Designing a minibinder against a Paracoccaceae signal recognition particle protein

The chemical problem at this site is how to cover a broad, greasy surface of aromatic rings, methionines and prolines without stranding the polar groups mixed in with them. Burying nonpolar surface pays only if the shapes match and any hydrogen bonds lost to water are replaced. The target is a Paracoccaceae protein annotated as RNA signal recognition particle, possibly just one domain of it. Nothing here is measured: the structures and the binding effects are all computational predictions.

Target sequence: MGYIQGFLIAVPKAKKQAYIDSARASAPIFKEYGALRVVETWSETLPDGKITDFKRAVQATGDEAVVFAWIEWPDQETCAAASDRMQTDPRWSAMPEMPFDAQRMVWGGFAPIFDTADTGWPGAGFASSS

Starting binder, 87 residues: GDDDDEPNWALLLILVVKDKDGNIRVETIVKSGKTKAEAEKIAAKLRADAKKVPNSKFVVFGPVKKSEMKSSAAAAAAIAILAEGLQ

A model of the two together, with the target as the first chain:
């Protein structure tokens, strides 16, 4: 099984390409830290809920999309150890812009309780791994 | 060089703090429109101040000039990863 860090982020629609570029640049660094997979998704259709919905969860405005994203780790210990590596890694020095409001961000850690990859189901995501 | 004197350098501090109640608090500081010397001085002070904060972890992105700057969607992951290290 593994450990998942999940995120919901309100990102200005005008900054979509900048967000994609940043995700592409940072993913190899997370892989070196031990991440198994990084997935970033951009909202297409988000229904309005009576009580709550994805937009309300992050207080997204009409000019913002919701990113639903996650990092897959082999275990929680590997994820926690990445925090020390991140504090001293000089490669972050080239990435000073944050295209979202951190105060509205929602995140957390999740233990997988069922995963079809553990049952021999083909494909582990949008591109097959071998 | 002459680019160093232009006010087009930026930096970002992310500081994650576990307070006395065990709650995680996130502080971010963005500085832009600085000369290289100004940005480096600010970054050094931010790192020194962040090291004094108990039960915290931080990262400083930059300083970097605007023409060489890359956007950081990694900031969301940084917040979560730094917070994980405080558990």
């Amino acid at each position: 099984m593994g450990y998942i860090q999940g995120f919901l982020i309100a990102v200005p629609k005008a900054k979509k390409q900048a967000y994609i570029d940043s995700a592409r640049a940072s993913a190899p660094i997370f892989k070196e830290y031990g991440a198994l997979r990084v997935v970033e998704t951009w909202s297409e259709t988000l229904p309005d809920g009576k009580i709550t919905d994805f937009k309300r969860a992050v207080q997204a405005t009409g000019d913002e999309a919701v990113v639903f994203a996650w990092i897959e780790w082999p275990d929680q210990e590997t994820c926690a150890a990445a925090s020390d590596r991140m504090q001293t890694d000089p490669r972050w020095s080239a990435m000073p812009e944050m295209p979202f409001d951190a105060q509205r961000m929602v995140w957390g850690g999740f233990a997988p309780i069922f995963d079809t990859a553990d049952t021999g189901w083909p494909g582990a995501g949008f591109a097959s791994s071998s | 060089g002459d680019d160093d004197d232009e006010p087009n350098w930026a930096l970002l501090l992310i500081l994650v703090v576990k307070d006395k109640d065990g709650n995680i608090r996130v502080e971010t500081i963005v500085k832009s429109g600085k000369t290289k010397a100004e940005a480096e001085k600010i970054a050094a002070k931010l790192r020194a101040d962040a090291k004094k904060v108990p039960n915290s972890k931080f990262v400083v992105f930059g300083p970097v000039k605007k023409s060489e700057m890359k956007s950081s969607a990694a900031a969301a992951a940084a917040i979560a990863i730094l917070a994980e290290g405080l558990q």

The starting binder lays its second helix, including A73 through E84, across the target's helices and strands, while its own strands and a loop meet the target's stretch from W92 to F100. A script picks the mutations, which are always in the binder. Each variant is made from the parent, meaning the best design so far, and its mutations are dropped unless it beats that parent.

S71->R + A83->S leaves the binder a weaker binder, by prediction. In the loop before the second helix, S71 touches target A18 and makes a backbone hydrogen bond to target S22, whereas arginine finds no lasting partner. The neighbouring backbone bond from binder S72 to target E97 goes too. S83 adds a hydrogen bond to target W107, but that apparently cannot make up for the loosened loop.

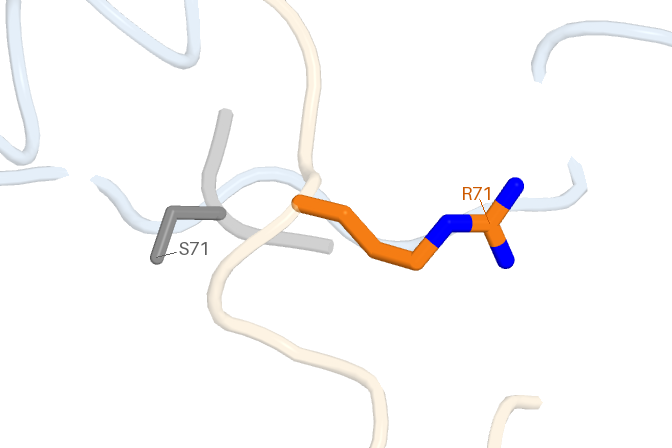
S71->R, with the old binder laid onto the new pose and no target residue near enough to draw; in the close-ups, old side chains are gray, new ones orange and target residues blue. Throughout, dashed lines are the polar contacts of just the one model drawn; the description keeps to bonds found in a majority of the models.

One would expect the A73->L + I79->V + E84->D variant to bind more weakly than the parent. At the start of the helix, leucine reaches target F7 and E40 but gives up alanine's packing against target Y19 and S22, and binder S71 loses its hold. V79 keeps the same partners as isoleucine. The shorter D84 still hydrogen bonds to target Y3 but no longer reaches target Q76, so both ends of the helix may share the cost.

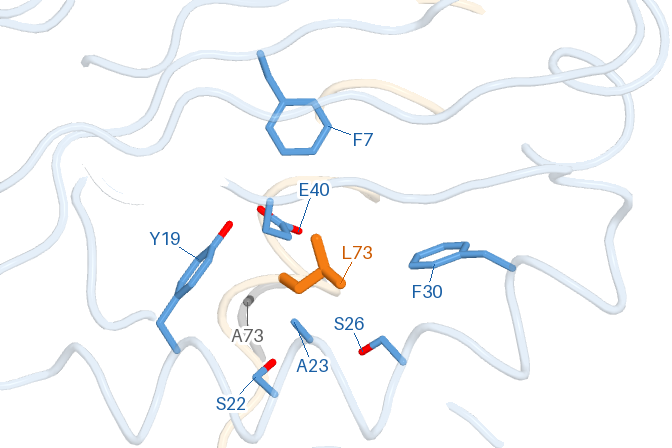
A73->L, with target F7, Y19, S22, A23 and E40.

With A83->Q + E84->R + Q87->H, predicted binding drops sharply, and no reliable complex emerges. In the parent, A83 lies against target W107, E84 hydrogen bonds to target Y3 and Q76, and the binder's terminal Q87 only grazes the target. Replacing a hydrogen bond acceptor with a long, positive donor at 84 is a plausible problem, though added bulk at 83 could also matter.

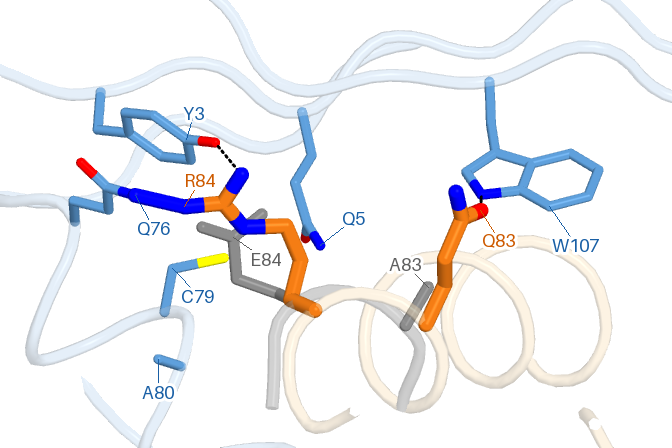
E84->R and A83->Q, with target Y3, Q5, Q76 and W107.

F61->W + A75->L makes for a weaker binder in the model. F61, on the third strand, touches target W92, M95 and P96, but tryptophan keeps only W92. In the helix, leucine keeps alanine's contact with target F100 and loses target M98. Both side chains grow yet reach fewer partners, which suggests that they prop the surfaces apart.

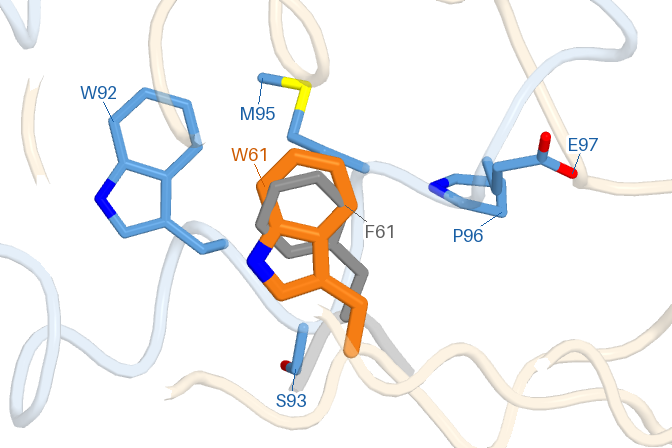
F61->W, with target W92, M95 and P96.

The V59->Y + S72->K + G85->D variant should, by prediction, bind far more weakly than the parent. Its placement is too uncertain to read contacts from. In the parent, V59 sits against target M86 and W92, S72 pairs its backbone with target E97, and G85 just brushes target A80 and S83. Each replacement is larger and two add charge, so crowding or poor solvation could be responsible.

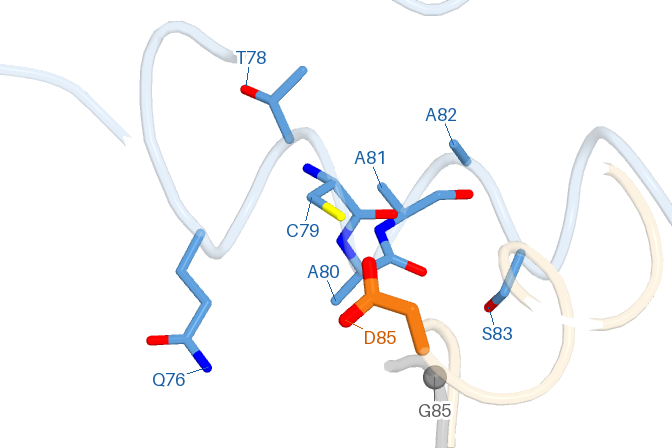
G85->D, with the variant laid onto the earlier pose near target C79, A80 and S83.

For I79->E + A80->V, modelled binding falls steeply, again without a trustworthy pose. I79 rests on target M105 and W107, a poor setting for a carboxylate that needs water or a polar partner. Binder A80 fits against target F7 and W107 while its backbone bonds to target Q5. Valine is bulkier and less comfortable in a helix, so either mutation could do the damage.

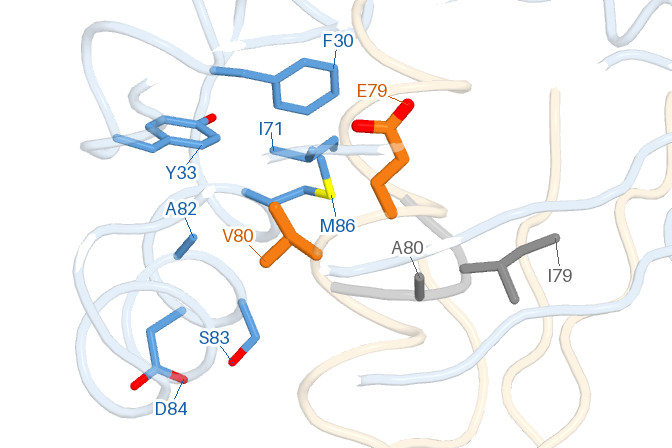
A80->V and I79->E, with the variant laid onto the earlier pose near target F30, I71, S83 and M86.

L12->Y + A73->S + A74->S yields a predicted weaker binder. Y12, on the first strand, adds target E97 to leucine's contacts with target P96 and M98. S73 gains a hydrogen bond to the backbone of target A23, though it stops packing against target S22, and S74 still touches target W92. The contacts do not explain the decline; serine's lower helix propensity and the cost of burying hydroxyls are possibilities.

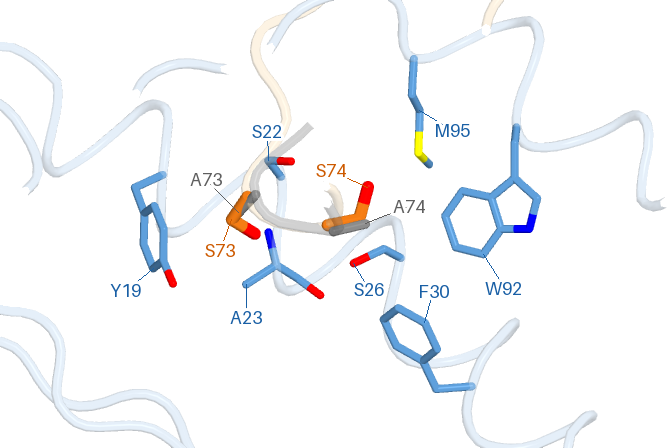
A73->S and A74->S, with target Y19, S22, A23 and W92.

One would expect F58->Q + F61->V + K70->V to bind less tightly than the parent, although the pose is uncertain. Binder F58 uses its backbone to bond to target Q87, and K70 makes only glancing contact. The clearest chemical loss is the F61 ring beside target W92, M95 and P96. Together with the tryptophan variant, this hints that phenylalanine is about the size that fits.

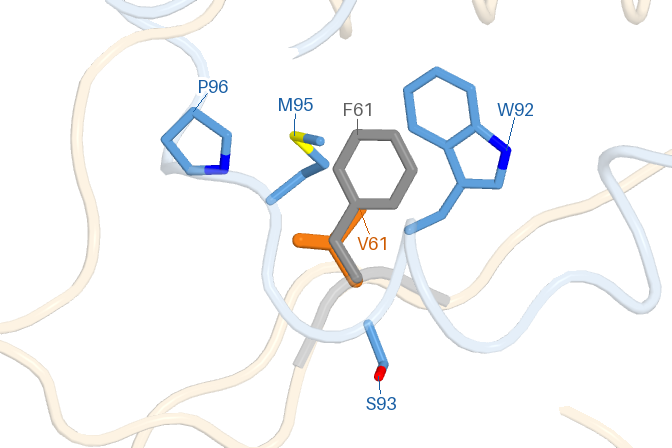
F61->V, with target W92, S93, M95 and P96.

With K57->Y + A74->R + E84->R, computed binding drops a long way, and the binder has no dependable position. Tyrosine cannot reproduce the salt bridge from binder K57 to target D84. One arginine replaces a small residue against target W92, and the other removes the carboxylate that bonds to target Y3 and Q76. Any of these could be enough.

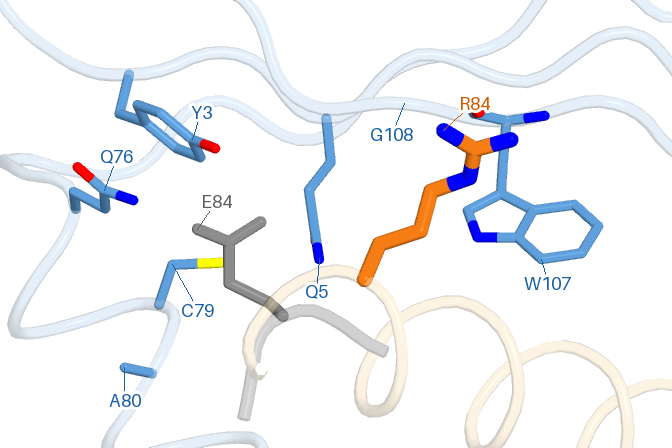
E84->R, with target Y3, Q5, Q76 and C79.

A10->V + E84->F leaves a binder that is predicted to be weaker. V10, on the first strand, makes firmer contact with target P96. F84 covers the same target residues as glutamate, namely Y3, Q76, C79 and A80, but cannot make its hydrogen bonds. Binder I81 does gain a backbone bond to target S83. My inference is that position 84 needs glutamate's polar tip as well as its reach.

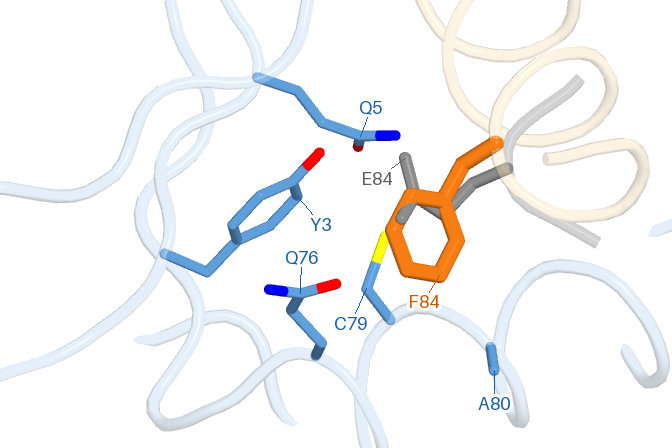
E84->F, with target Y3, Q76, C79 and A80.

The V64->Q + A80->K variant is expected to bind much more weakly than the parent, and it cannot be placed with confidence. Glutamine replaces a nonpolar loop contact with target P96. Lysine puts a long, charged chain where alanine nestles against target F7 and W107. As with valine earlier, a shortage of room at binder position 80 would fit the result.

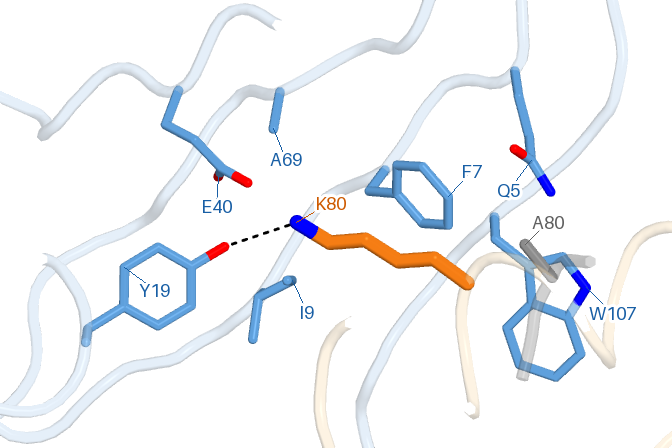
A80->K, with target Q5, F7, E40 and W107.

For E27->T + T28->E + S71->H, modelled binding rises sharply, and this variant becomes the parent. On the second strand, T28 gives up target M98, while E28 lies against target P99 and hydrogen bonds to the backbone of target F100. H71 touches target K15, A18 and M98, so unlike the earlier arginine it finds a seat. Position 27 has no stable contact before or after.

The surroundings rearrange as well. Binder L12 and V30 pick up target P99, while binder V26 lets go of target Q103 and W107. A better grip on the target's loop probably explains the gain, but the mutations arrive together, so none can claim it alone.

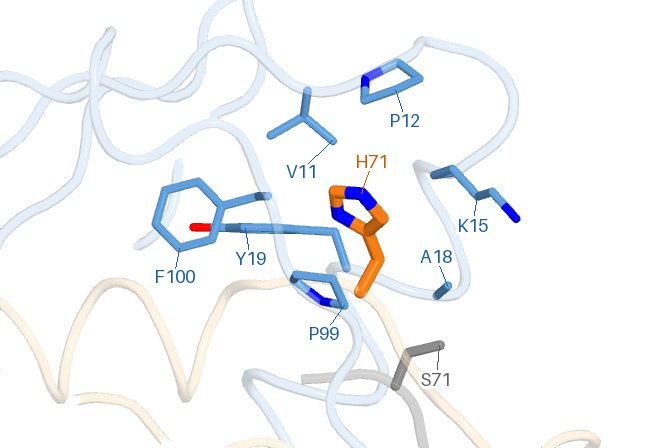
S71->H, with the old binder laid onto the new pose beside target K15, A18, Y19 and F100.

E28->Y + G85->L gives a much weaker binder by prediction, with no credible pose. Tyrosine removes the carboxylate that suits the backbone at target F100. Leucine adds bulk at the end of the helix, where glycine only skims target A80 and S83. Aspartate at 85 also appeared in a poor variant, so space may be limited there.

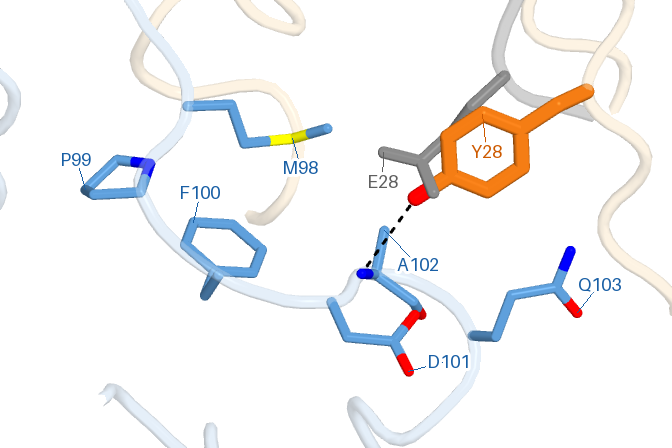
E28->Y, with target M98, P99, F100 and A102.

One would expect E28->N + A76->L to bind far less tightly than the parent. The shorter, neutral N28 loses both the contact with target P99 and the bond to target F100. In the helix, L76 keeps target I9, F100 and M105 but loses target F7. The backbone bond from binder G62 to target M95 also disappears, suggesting that the hold on the target's loop loosens more widely.

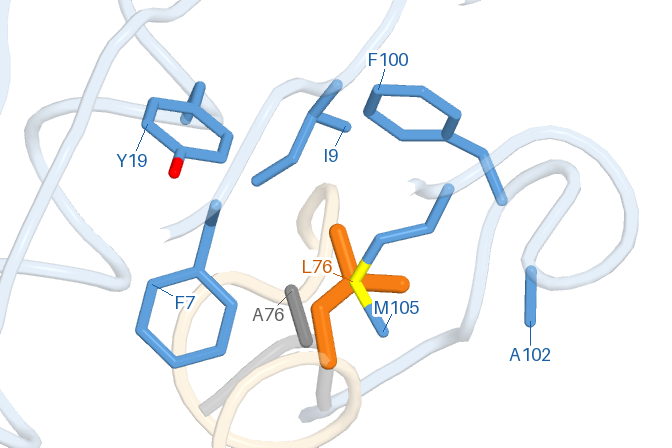
A76->L, with target F7, I9, F100 and M105.

With E28->W + E68->W + A73->W, predicted binding falls heavily. W28 touches target A102 instead of P99 and F100, and W68, in a loop, meets target E97. W73 reaches deep among target F7, I9, Y19 and I71 and hydrogen bonds to target E40. That looks impressive, but it may not repay the lost anchor at 28 or the strain of fitting so large a ring.

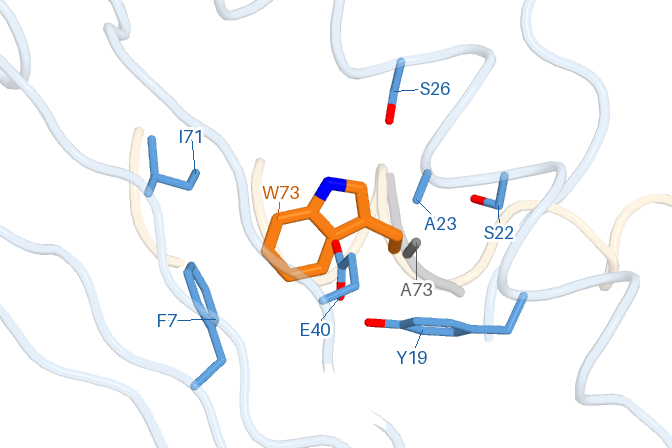
A73->W, with target F7, Y19, A23, E40 and I71.

N8->D + A77->K leaves the binder a stronger binder in the model, and both mutations pass into the new parent. Mid-helix, A77 touches only target F30. Lysine runs its hydrocarbon chain past target F7, F30 and I71, then uses its amine for a hydrogen bond to target Y19 and a salt bridge with target E40. This suits a greasy pocket with an acid at the end. Position 8 makes no consistent contact either way, so K77 is the likelier cause, though it is not tested alone.

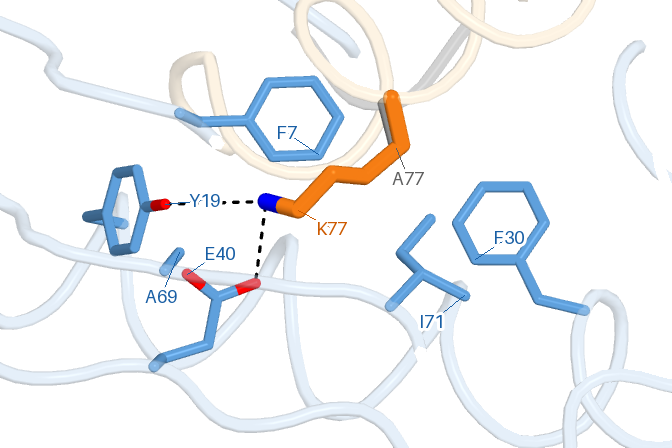
A77->K, with target F7, Y19, F30, E40 and I71.

The A75->N + I81->F variant is predicted to bind much more weakly than the parent. A75 now lies against target E97 and F100, with a backbone bond to E97; asparagine loses these and touches target M98 instead. F81 adds target Q5 and M86 to isoleucine's partners. However, the pose shifts, and binder L12 and E28 come off target P99, which probably outweighs the local gain.

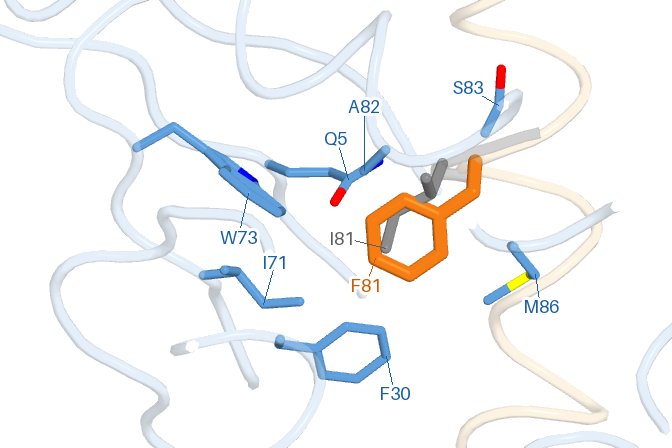
I81->F, with target Q5, F30, W73 and M86.

For F58->N + A76->Y, computed binding drops steeply. N58 retains the backbone bond to target Q87, though losing the ring could affect the binder's own fold. Y76 adds target M98 to its contacts with target F100 and M105, while binder L12 and E28 again lose target P99. As with leucine, extra bulk at 76 may disturb the fit against the target's loop.

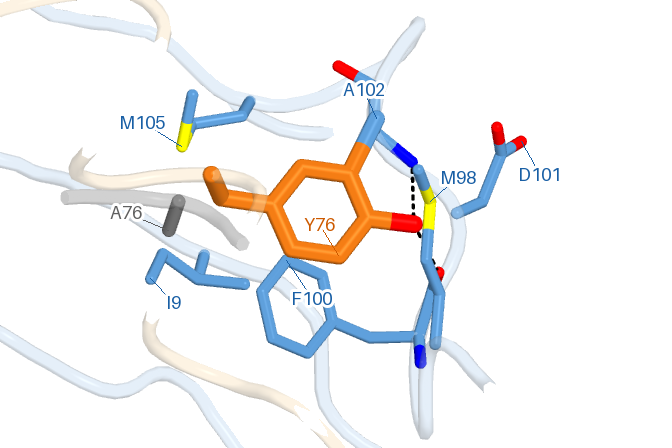
A76->Y, with target I9, M98, F100 and M105.

S72->W + A73->Y + L82->N makes a far weaker binder by prediction, and no convincing complex forms. In the parent, S72 tucks between target Y19 and F100, and A73 sits against target Y19, S22 and A23. Large rings probably crowd that junction, while asparagine replaces leucine's nonpolar contact with target M86.

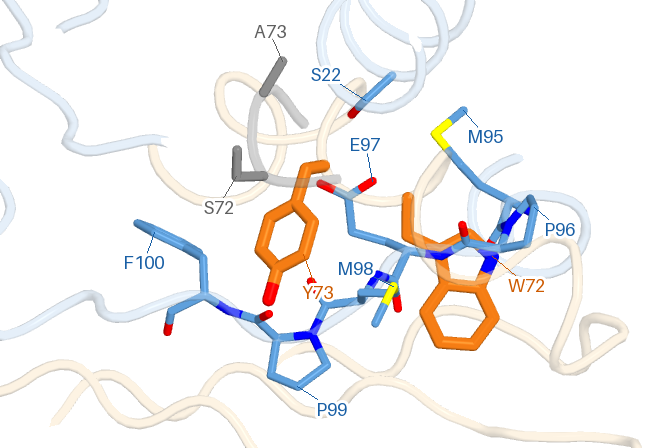
A73->Y and S72->W, with the variant laid onto the earlier pose near target S22, E97, M98 and F100.

The best design overall carries N8->D + E27->T + T28->E + S71->H + A77->K. It is predicted to bind far better than the starting binder, and its interface is modelled with confidence.

Final sequence: GDDDDEPDWALLLILVVKDKDGNIRVTEIVKSGKTKAEAEKIAAKLRADAKKVPNSKFVVFGPVKKSEMKHSAAAAKAIAILAEGLQ

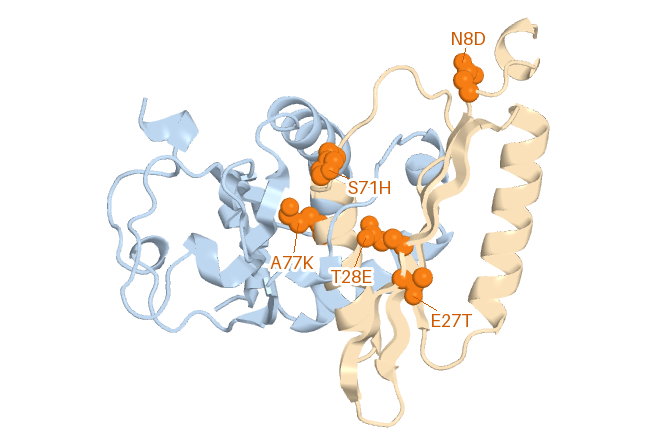
The whole final complex, with the target pale blue, the binder pale orange and the side chains that differ from the start as orange spheres.

The predictions favor a closely fitting helix held by a few well-matched polar side chains, with the caveat that every variant changes several positions at once. On the binder, that means lysine at 77 to reach target E40 and Y19, glutamate at 28 for the backbone of target F100, and glutamate at 84 for target Y3 and Q76. Histidine at 71 fits by target K15, A18 and M98, and K57 pairs with target D84. Nonpolar cover comes from binder V59 and F61 against target W92, I79 against target M105 and W107, I81 against target F30 and W73, and L82 against target M86.

They also favor keeping binder position 72 small, with alanines at 73 through 76, 80 and 83 and glycine at 85. The things to avoid are bulk at those close approaches, charges without a partner, and extra local contacts that come at the expense of the hold on target P99 and F100.